# Fitting a minibinder to a strand edge and helix of a TIGR04076 family protein

This site poses a problem of mixed chemistry. A strand edge offers backbone hydrogen bonds amid acidic and hydrophobic side chains, while a nearby helix mixes greasy patches with hydroxyls and histidine. A binder must cover the nonpolar surface without leaving buried polar groups unpaired.

The target is a TIGR04076 family protein, possibly one domain of it: MMDVLEIRVHEIRGKCPVHREGDRITVDDHEIDLERTDALCTHALSTILHYTTILERNWCPVELGLTVDGDEEHAYMQCVDPGEPYTDGGTVIFQVRGLR

The starting design is a 77-residue minibinder: QNFDRVVEFEHRGFRVKVQMKPLSPKSDEYAQELATVARNNIDLDVRDGMADLLPPVIRFRQKNGEVIVQIVIEPLN

The predicted pose of the binder on its target:
């Protein structure tokens, strides 16, 4: 069981006006800890809340299909922006890990 | 907590209340953005059969311990 989830910006494809690589978002039992959060894009927030609810209760990245090479230590998700050519923005890839 | 920006609505069998402090001249716009976030979160959880896992309260907490945003989600029944 994970007490706190750390969500890091792992990769940005294209442009993001809010996030920079390595930025952190911290979720502690349905609370966004702004002291340990560098930036928070509202467009990504619905997806973040949805998956962190699941991952906090049942850490299972492989079973959920959110990781690669059997890596049970990290889960990955993206923001909703598909990037060019469909928008002028970009796609942010987040990496999630548990902090015990 | 002294919240003075409140957006309240019903969505898919839930009563939602977004409460926030006025943090900037754009706080009304931000409150509406958070209402959209809450609506989308409910839609995703309902779509995936996870409506019973919706957290009843979501909070944004500052380093001084103060809660500046609170989103309350209650079943109507």
């Amino acid at each position: 069981m994970m007490d706190v989830l750390e969500i890091r910006v792992h990769e940005i494809r294209g442009k993001c006006p809010v996030h920079r690589e390595g930025d952190r978002i911290t979720v502690d039992d349905h609370e966004i800890d702004l002291e340990r959060t560098d930036a928070l894009c509202t467009h990504a927030l619905s997806t973040i809340l949805h998956y962190t609810t699941i991952l906090e209760r049942n850490w299972c990245p492989v079973e959920l299909g959110l990781t690669v090479d059997g890596d049970e230590e990290h889960a990955y998700m993206q923001c909703v922006d598909p990037g060019e050519p469909y928008t002028d923005g970009g796609t942010v890839i987040f990496q999630v890990r548990g902090l015990r | 907590q002294n919240f003075d920006r409140v957006v309240e609505f019903e969505h898919r069998g839930f009563r939602v209340k977004v409460q926030m402090k006025p943090l900037s001249p754009k706080s009304d716009e931000y409150a509406q953005e958070l209402a959209t976030v809450a609506r989308n979160n409910i839609d995703l959880d309902v779509r995936d059969g996870m409506a019973d896992l919706l957290p009843p309260v979501i909070r944004f907490r500052q380093k001084n311990g103060e809660v500046i945003v609170q989103i309350v989600i209650e079943p109507l029944n």

All structures and outcomes here come from computed predictions, not from measured binding. Each candidate makes replacements in the binder and is compared with the working design, the best so far.

## The strand edge

The first candidate is R61L. The binder's Arg61 forms a salt bridge with target Glu31, and its backbone pairs with target Ile32 and Leu34. The modelled interaction gets much weaker, and no reliable pose emerges. Leucine can still offer backbone hydrogen bonds, so the likelier loss is the polar partner for Glu31.

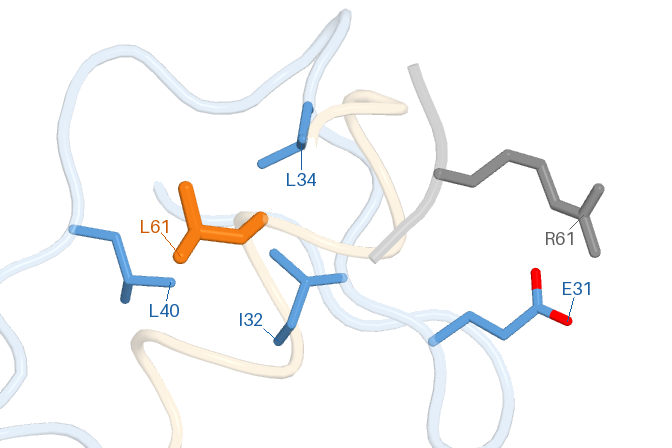
R61L near target Glu31, Ile32 and Leu34, overlaid on the earlier pose, with the old side chain gray, the new one orange and target residues blue. Throughout, dashed lines are the polar contacts of just the one model drawn; only those that persist from model to model count as bonds in the text.

## The helical face and its surroundings

Next comes L44H+V57Q+K63N. Binder Leu44 rests against target Ser46 and His50, Val57 grazes target His30, and Lys63 lies against target Glu35. The result is a much weaker modelled interaction, with no dependable placement. Lost hydrophobic packing or lost charge could be responsible.

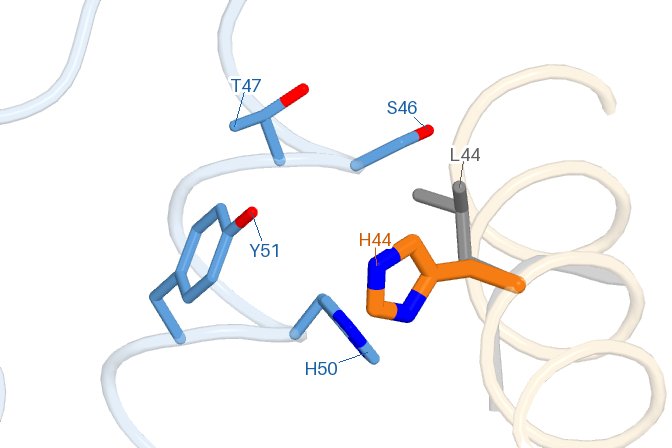
L44H, overlaid on the earlier pose, near target Ser46 and His50.

In V37L+N40I+L53E, binder Val37 starts out packed against target Thr42 and Leu45, with a backbone hydrogen bond to Ser46. Binder Asn40 brushes that serine, and Leu53 meets target Arg57. The modelled interaction weakens sharply, leaving the pose uncertain. Leucine may crowd the valine's space, though no replacement is isolated.

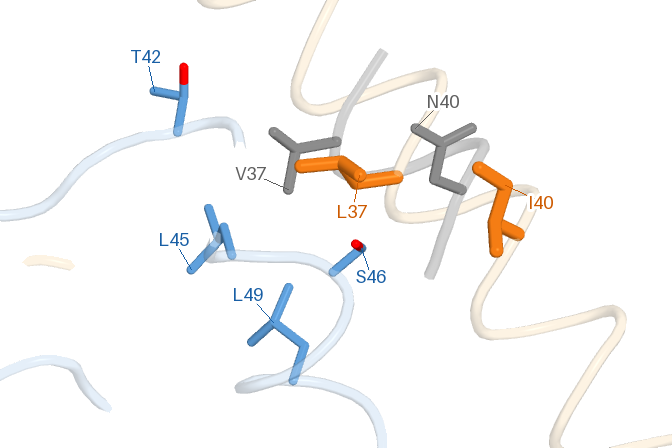
V37L and N40I beside target Thr42, Leu45 and Ser46.

A31L+V37F+L44T changes binder Ala31, which has no steady contact, along with Val37 and Leu44, which sit against the target helix. Here the modelled interaction is far weaker, and docking is unresolved. An oversized ring at 37 and a shortened side chain at 44 are both plausible causes.

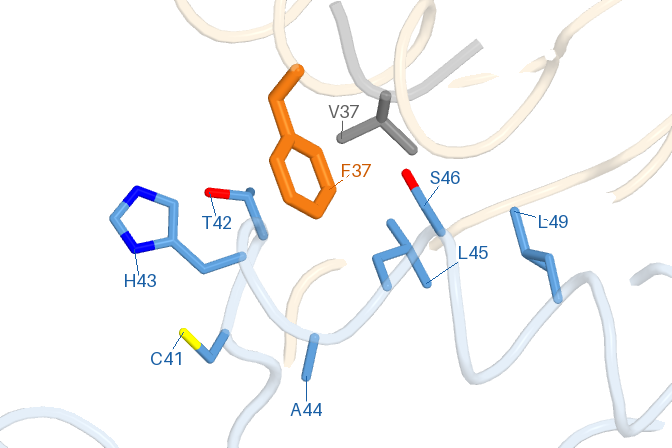
V37F, overlaid on the earlier pose, near target Thr42, Leu45 and Ser46.

L44R changes only the binder leucine that covers target Ser46 and His50. This makes the modelled interaction much weaker, with no trustworthy pose. The position probably suits a compact hydrophobe better than a long charged chain, which is costly to bury.

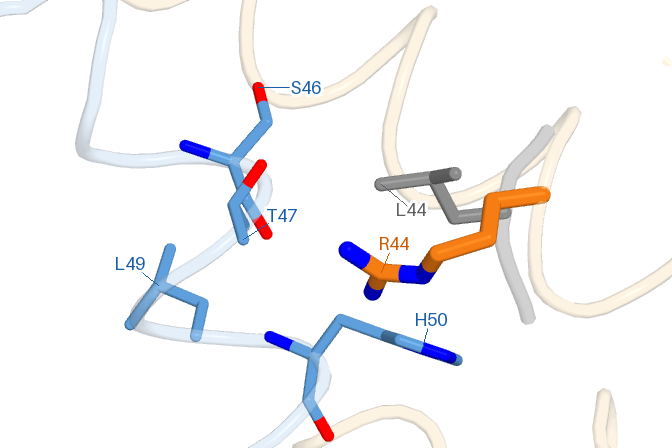
L44R, overlaid on the earlier pose, near target Ser46 and His50.

L44W+F60L+R61S alters that same leucine, the arginine paired with target Glu31, and binder Phe60, which nestles among target Ile32, Leu34 and Leu40. Again the modelled interaction gets far weaker and the complex cannot be placed reliably. Losing the arginine might suffice, so this says little about the other replacements.

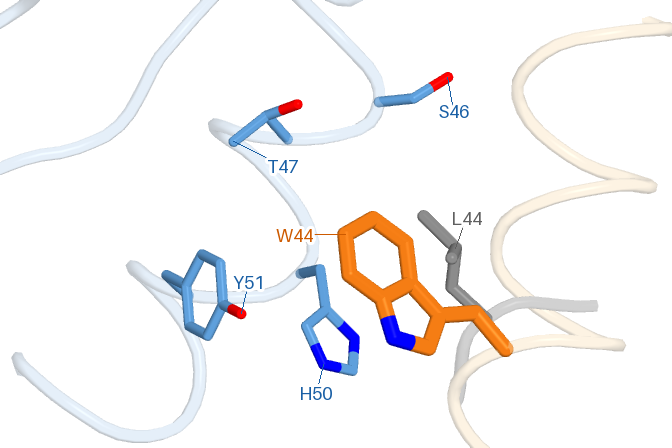
L44W beside target Ser46, Thr47, His50 and Tyr51.

The next candidate is Y30F+N41L+M50F. Binder Tyr30 leans on target Thr42, Asn41 skims target Ser46, Leu49 and His50, and Met50 contacts target His50 and Ile54. The modelled interaction gets much stronger, and this becomes the working design.

Binder Leu41 now packs against target Leu49 and His50, Phe50 keeps the methionine's partners, and Phe30 only grazes Thr42. Binder Glu33 gains packing against that threonine, while Arg59 loses its salt bridge to target Glu31. Putting a hydrophobe opposite Leu49 is an attractive explanation, but the credit belongs to the whole set.

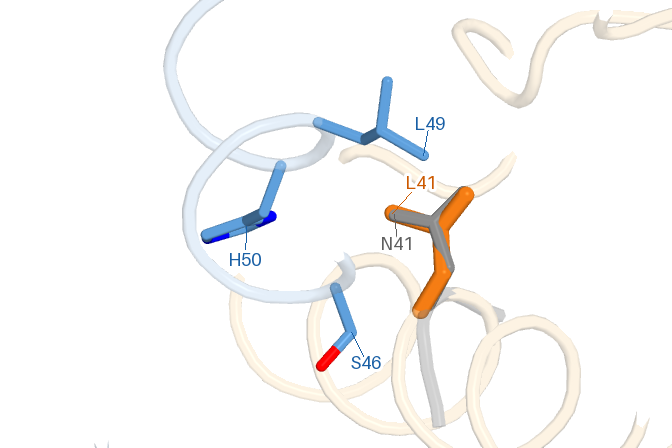
N41L facing target Ser46, Leu49 and His50.

## The loops and their neighbours

L53K replaces a binder leucine that now lightly touches target Thr53, Ile54 and Arg57. The modelled interaction is essentially unchanged, so Leu53 stays. Lysine merely brushes Thr53 and Arg57, suggesting a peripheral position.

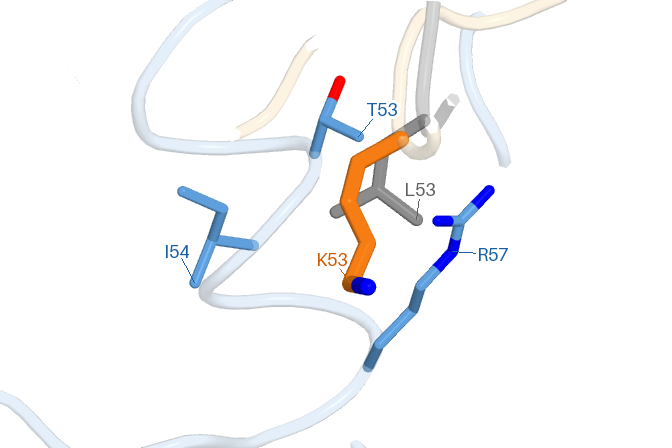
L53K near target Thr53, Ile54 and Arg57.

With K63R, the binder lysine lying against target Glu35 becomes arginine. The modelled interaction holds level, and the lysine is kept. Arginine preserves both charge and contact, which probably explains the tie; a hydrogen bond appearing between binder Glu33 and target Thr42 brings no evident benefit.

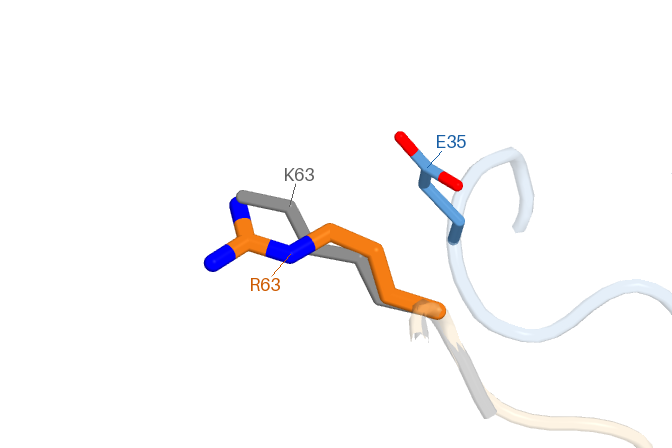
K63R beside target Glu35.

R47V+F50L+L53D takes out binder Arg47, which skims target His50, Phe50, which covers target His50 and Ile54, and the lightly engaged Leu53. A much weaker modelled interaction follows. Val47 and Asp53 make no steady contact, and Leu50 shifts to target His30 and Thr53. Despite new contacts elsewhere, binder Leu41 and Asp45 lose His50, and Leu44 loses target Ser46. The helix contacts seem to rearrange unfavorably.

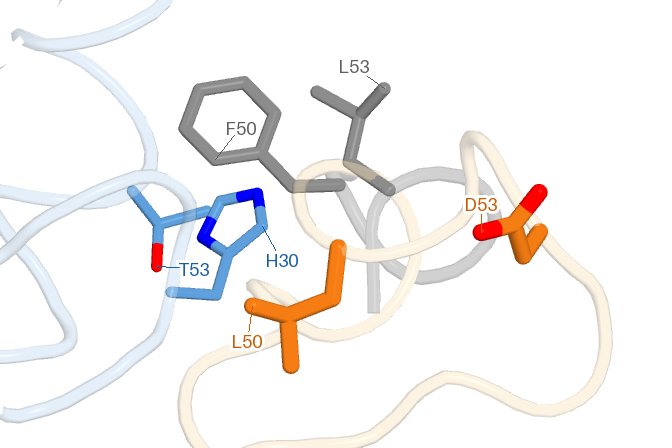
F50L and L53D near target His30 and Thr53, with the old binder overlaid on the new pose.

Q62M changes a binder glutamine at the fringe of target Leu34. Little happens to the modelled interaction, and the replacement is not kept. Methionine does pack against Leu34, and binder Arg59 regains its salt bridge to target Glu31. Extra contacts need not improve a prediction.

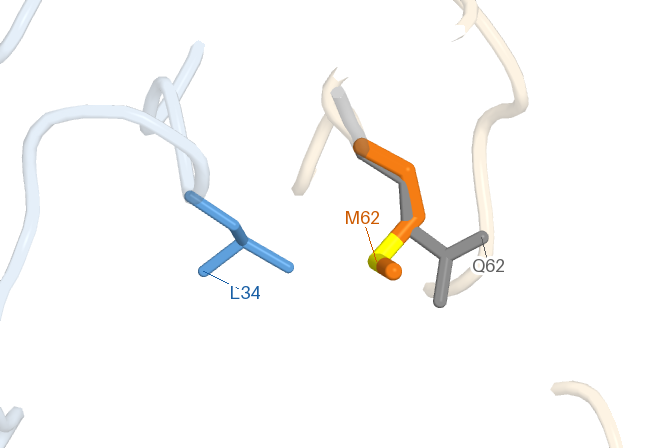
Q62M beside target Leu34.

## Around the target's histidines

In D45E+D48Y+P55K, both binder aspartates initially hydrogen-bond to target His50, and Pro55 rests on target His30. The modelled interaction becomes far weaker. Glu45 keeps its hydrogen bond and Lys55 gains a salt bridge to target Asp29, but Tyr48 hardly reaches His50. The lost bond at 48, or a loop loosened without proline, may outweigh the new ion pair.

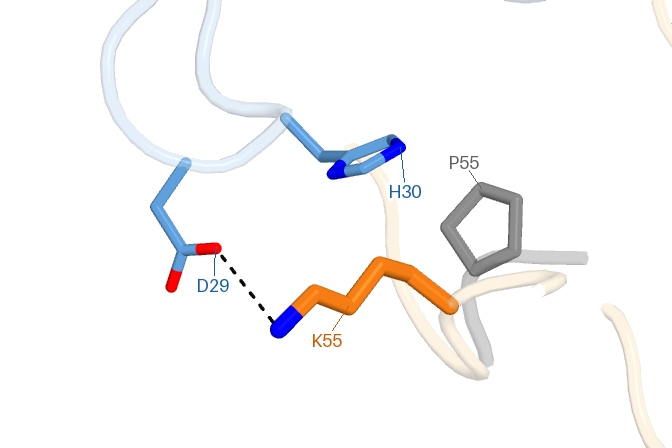
P55K beside target Asp29 and His30.

F30W+D48N+R61N replaces binder Phe30, grazing target Thr42, Asp48, bonded to target His50, and Arg61, paired with target Glu31. The modelled interaction gets weaker. Trp30 packs against Thr42 and Asn48 retains the histidine bond. Asn61 keeps the backbone pairing but trades the salt bridge for a neutral hydrogen bond, and binder Ile68 leaves target Leu34. The missing charge at 61 is a reasonable suspect, consistent with R61L.

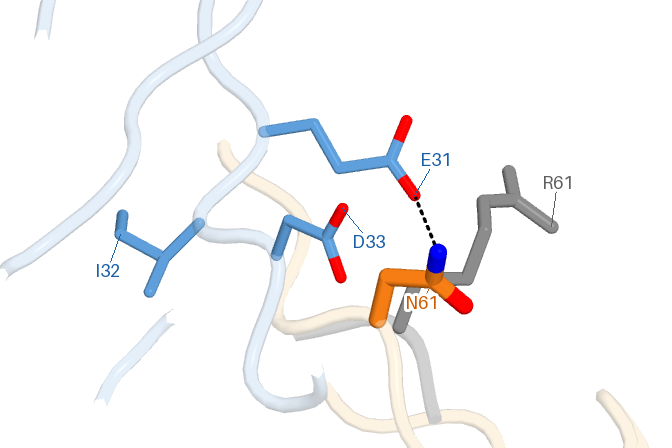
R61N beside target Glu31, Ile32 and Asp33.

L44K+F50H+I58K swaps out binder Leu44 and Phe50, both against target His50, and Ile58, against target Leu49. The modelled interaction drops steeply, and no credible pose remains. Polar groups at these hydrophobic contacts are probably expensive to shield from water.

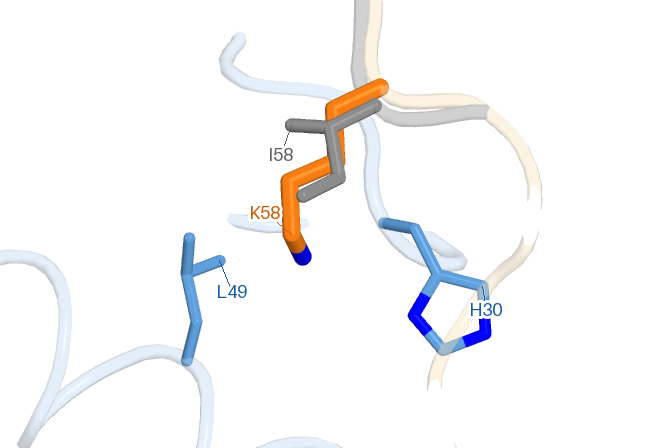
I58K, overlaid on the earlier pose, near target His30 and Leu49.

D45H changes one of the binder aspartates hydrogen-bonded to target His50. The modelled interaction gets stronger, and His45 joins the working design. It keeps that bond, packs against His50 and adds a hydrogen bond to target Thr53. Binder Pro55 also meets Thr53, while Phe50 loses His50. The ring appears to supply both packing surface and polar reach.

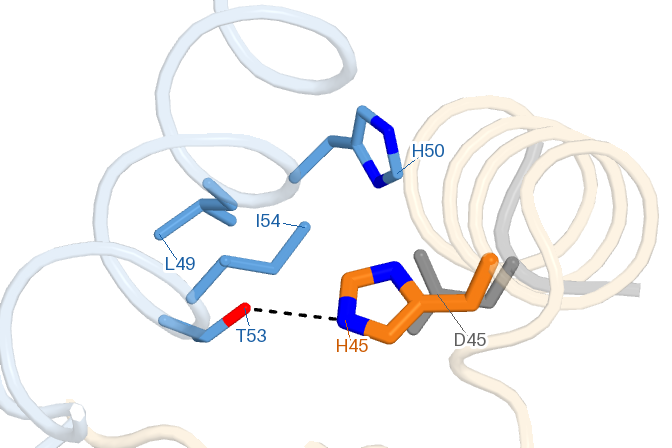
D45H among target Leu49, His50, Thr53 and Ile54.

V57A trims a binder valine that just brushes target His30. The modelled interaction stays about the same, and valine remains. Alanine touches His30 just as lightly, so this side chain probably contributes little.

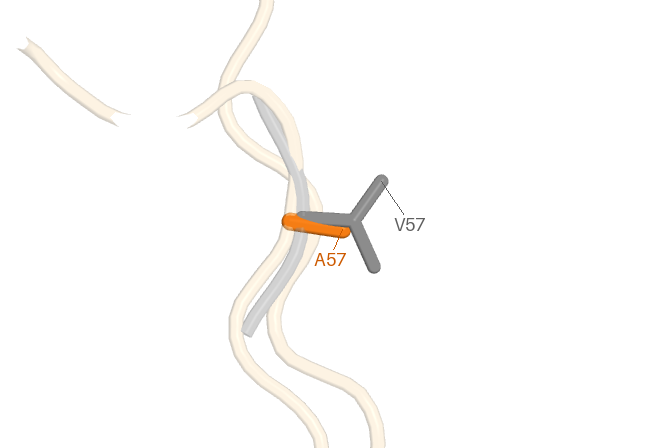
V57A, with no target residue close enough to be drawn.

## The whole interface

The best design carries Y30F+N41L+D45H+M50F. Its modelled interaction is much stronger than the starting design's, and its interface is confidently predicted.

Its sequence is: QNFDRVVEFEHRGFRVKVQMKPLSPKSDEFAQELATVARNLIDLHVRDGFADLLPPVIRFRQKNGEVIVQIVIEPLN

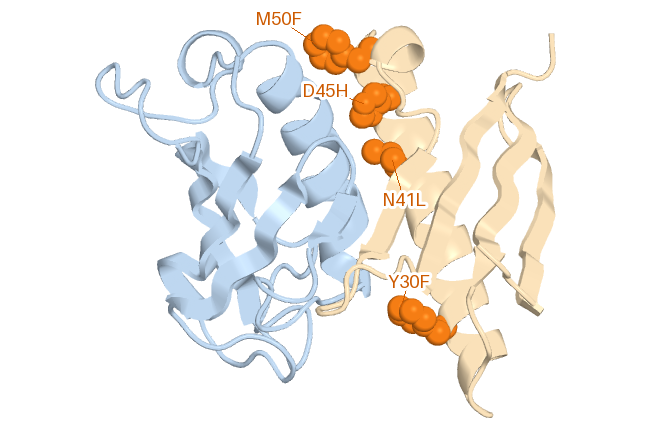
The final complex, with the target pale blue, the binder pale orange and side chains that differ from the start as orange spheres.

At the strand edge, the predictions favor backbone pairing through binder positions 59 and 61, with arginine at 61 facing target Glu31. Binder Phe60 and Ile68 cover the adjoining hydrophobic patch around target Leu34, though neither is tested alone.

Along the target helix, they favor compact hydrophobes at binder positions 37, 41, 44 and 58, with phenylalanine at 50 against target Ile54. The evidence for Leu44 includes a single replacement; the others rest on combinations. Around target His50, they favor hydrogen-bonding side chains: histidine at binder position 45, which also reaches target Thr53, and the retained aspartate at 48.

The predictions argue against removing Arg61 or putting positive charge at 44 and, less certainly, against enlarging Val37 or making positions 50 and 58 polar. The single replacements tried at binder positions 53, 57, 62 and 63 offer no predicted gain.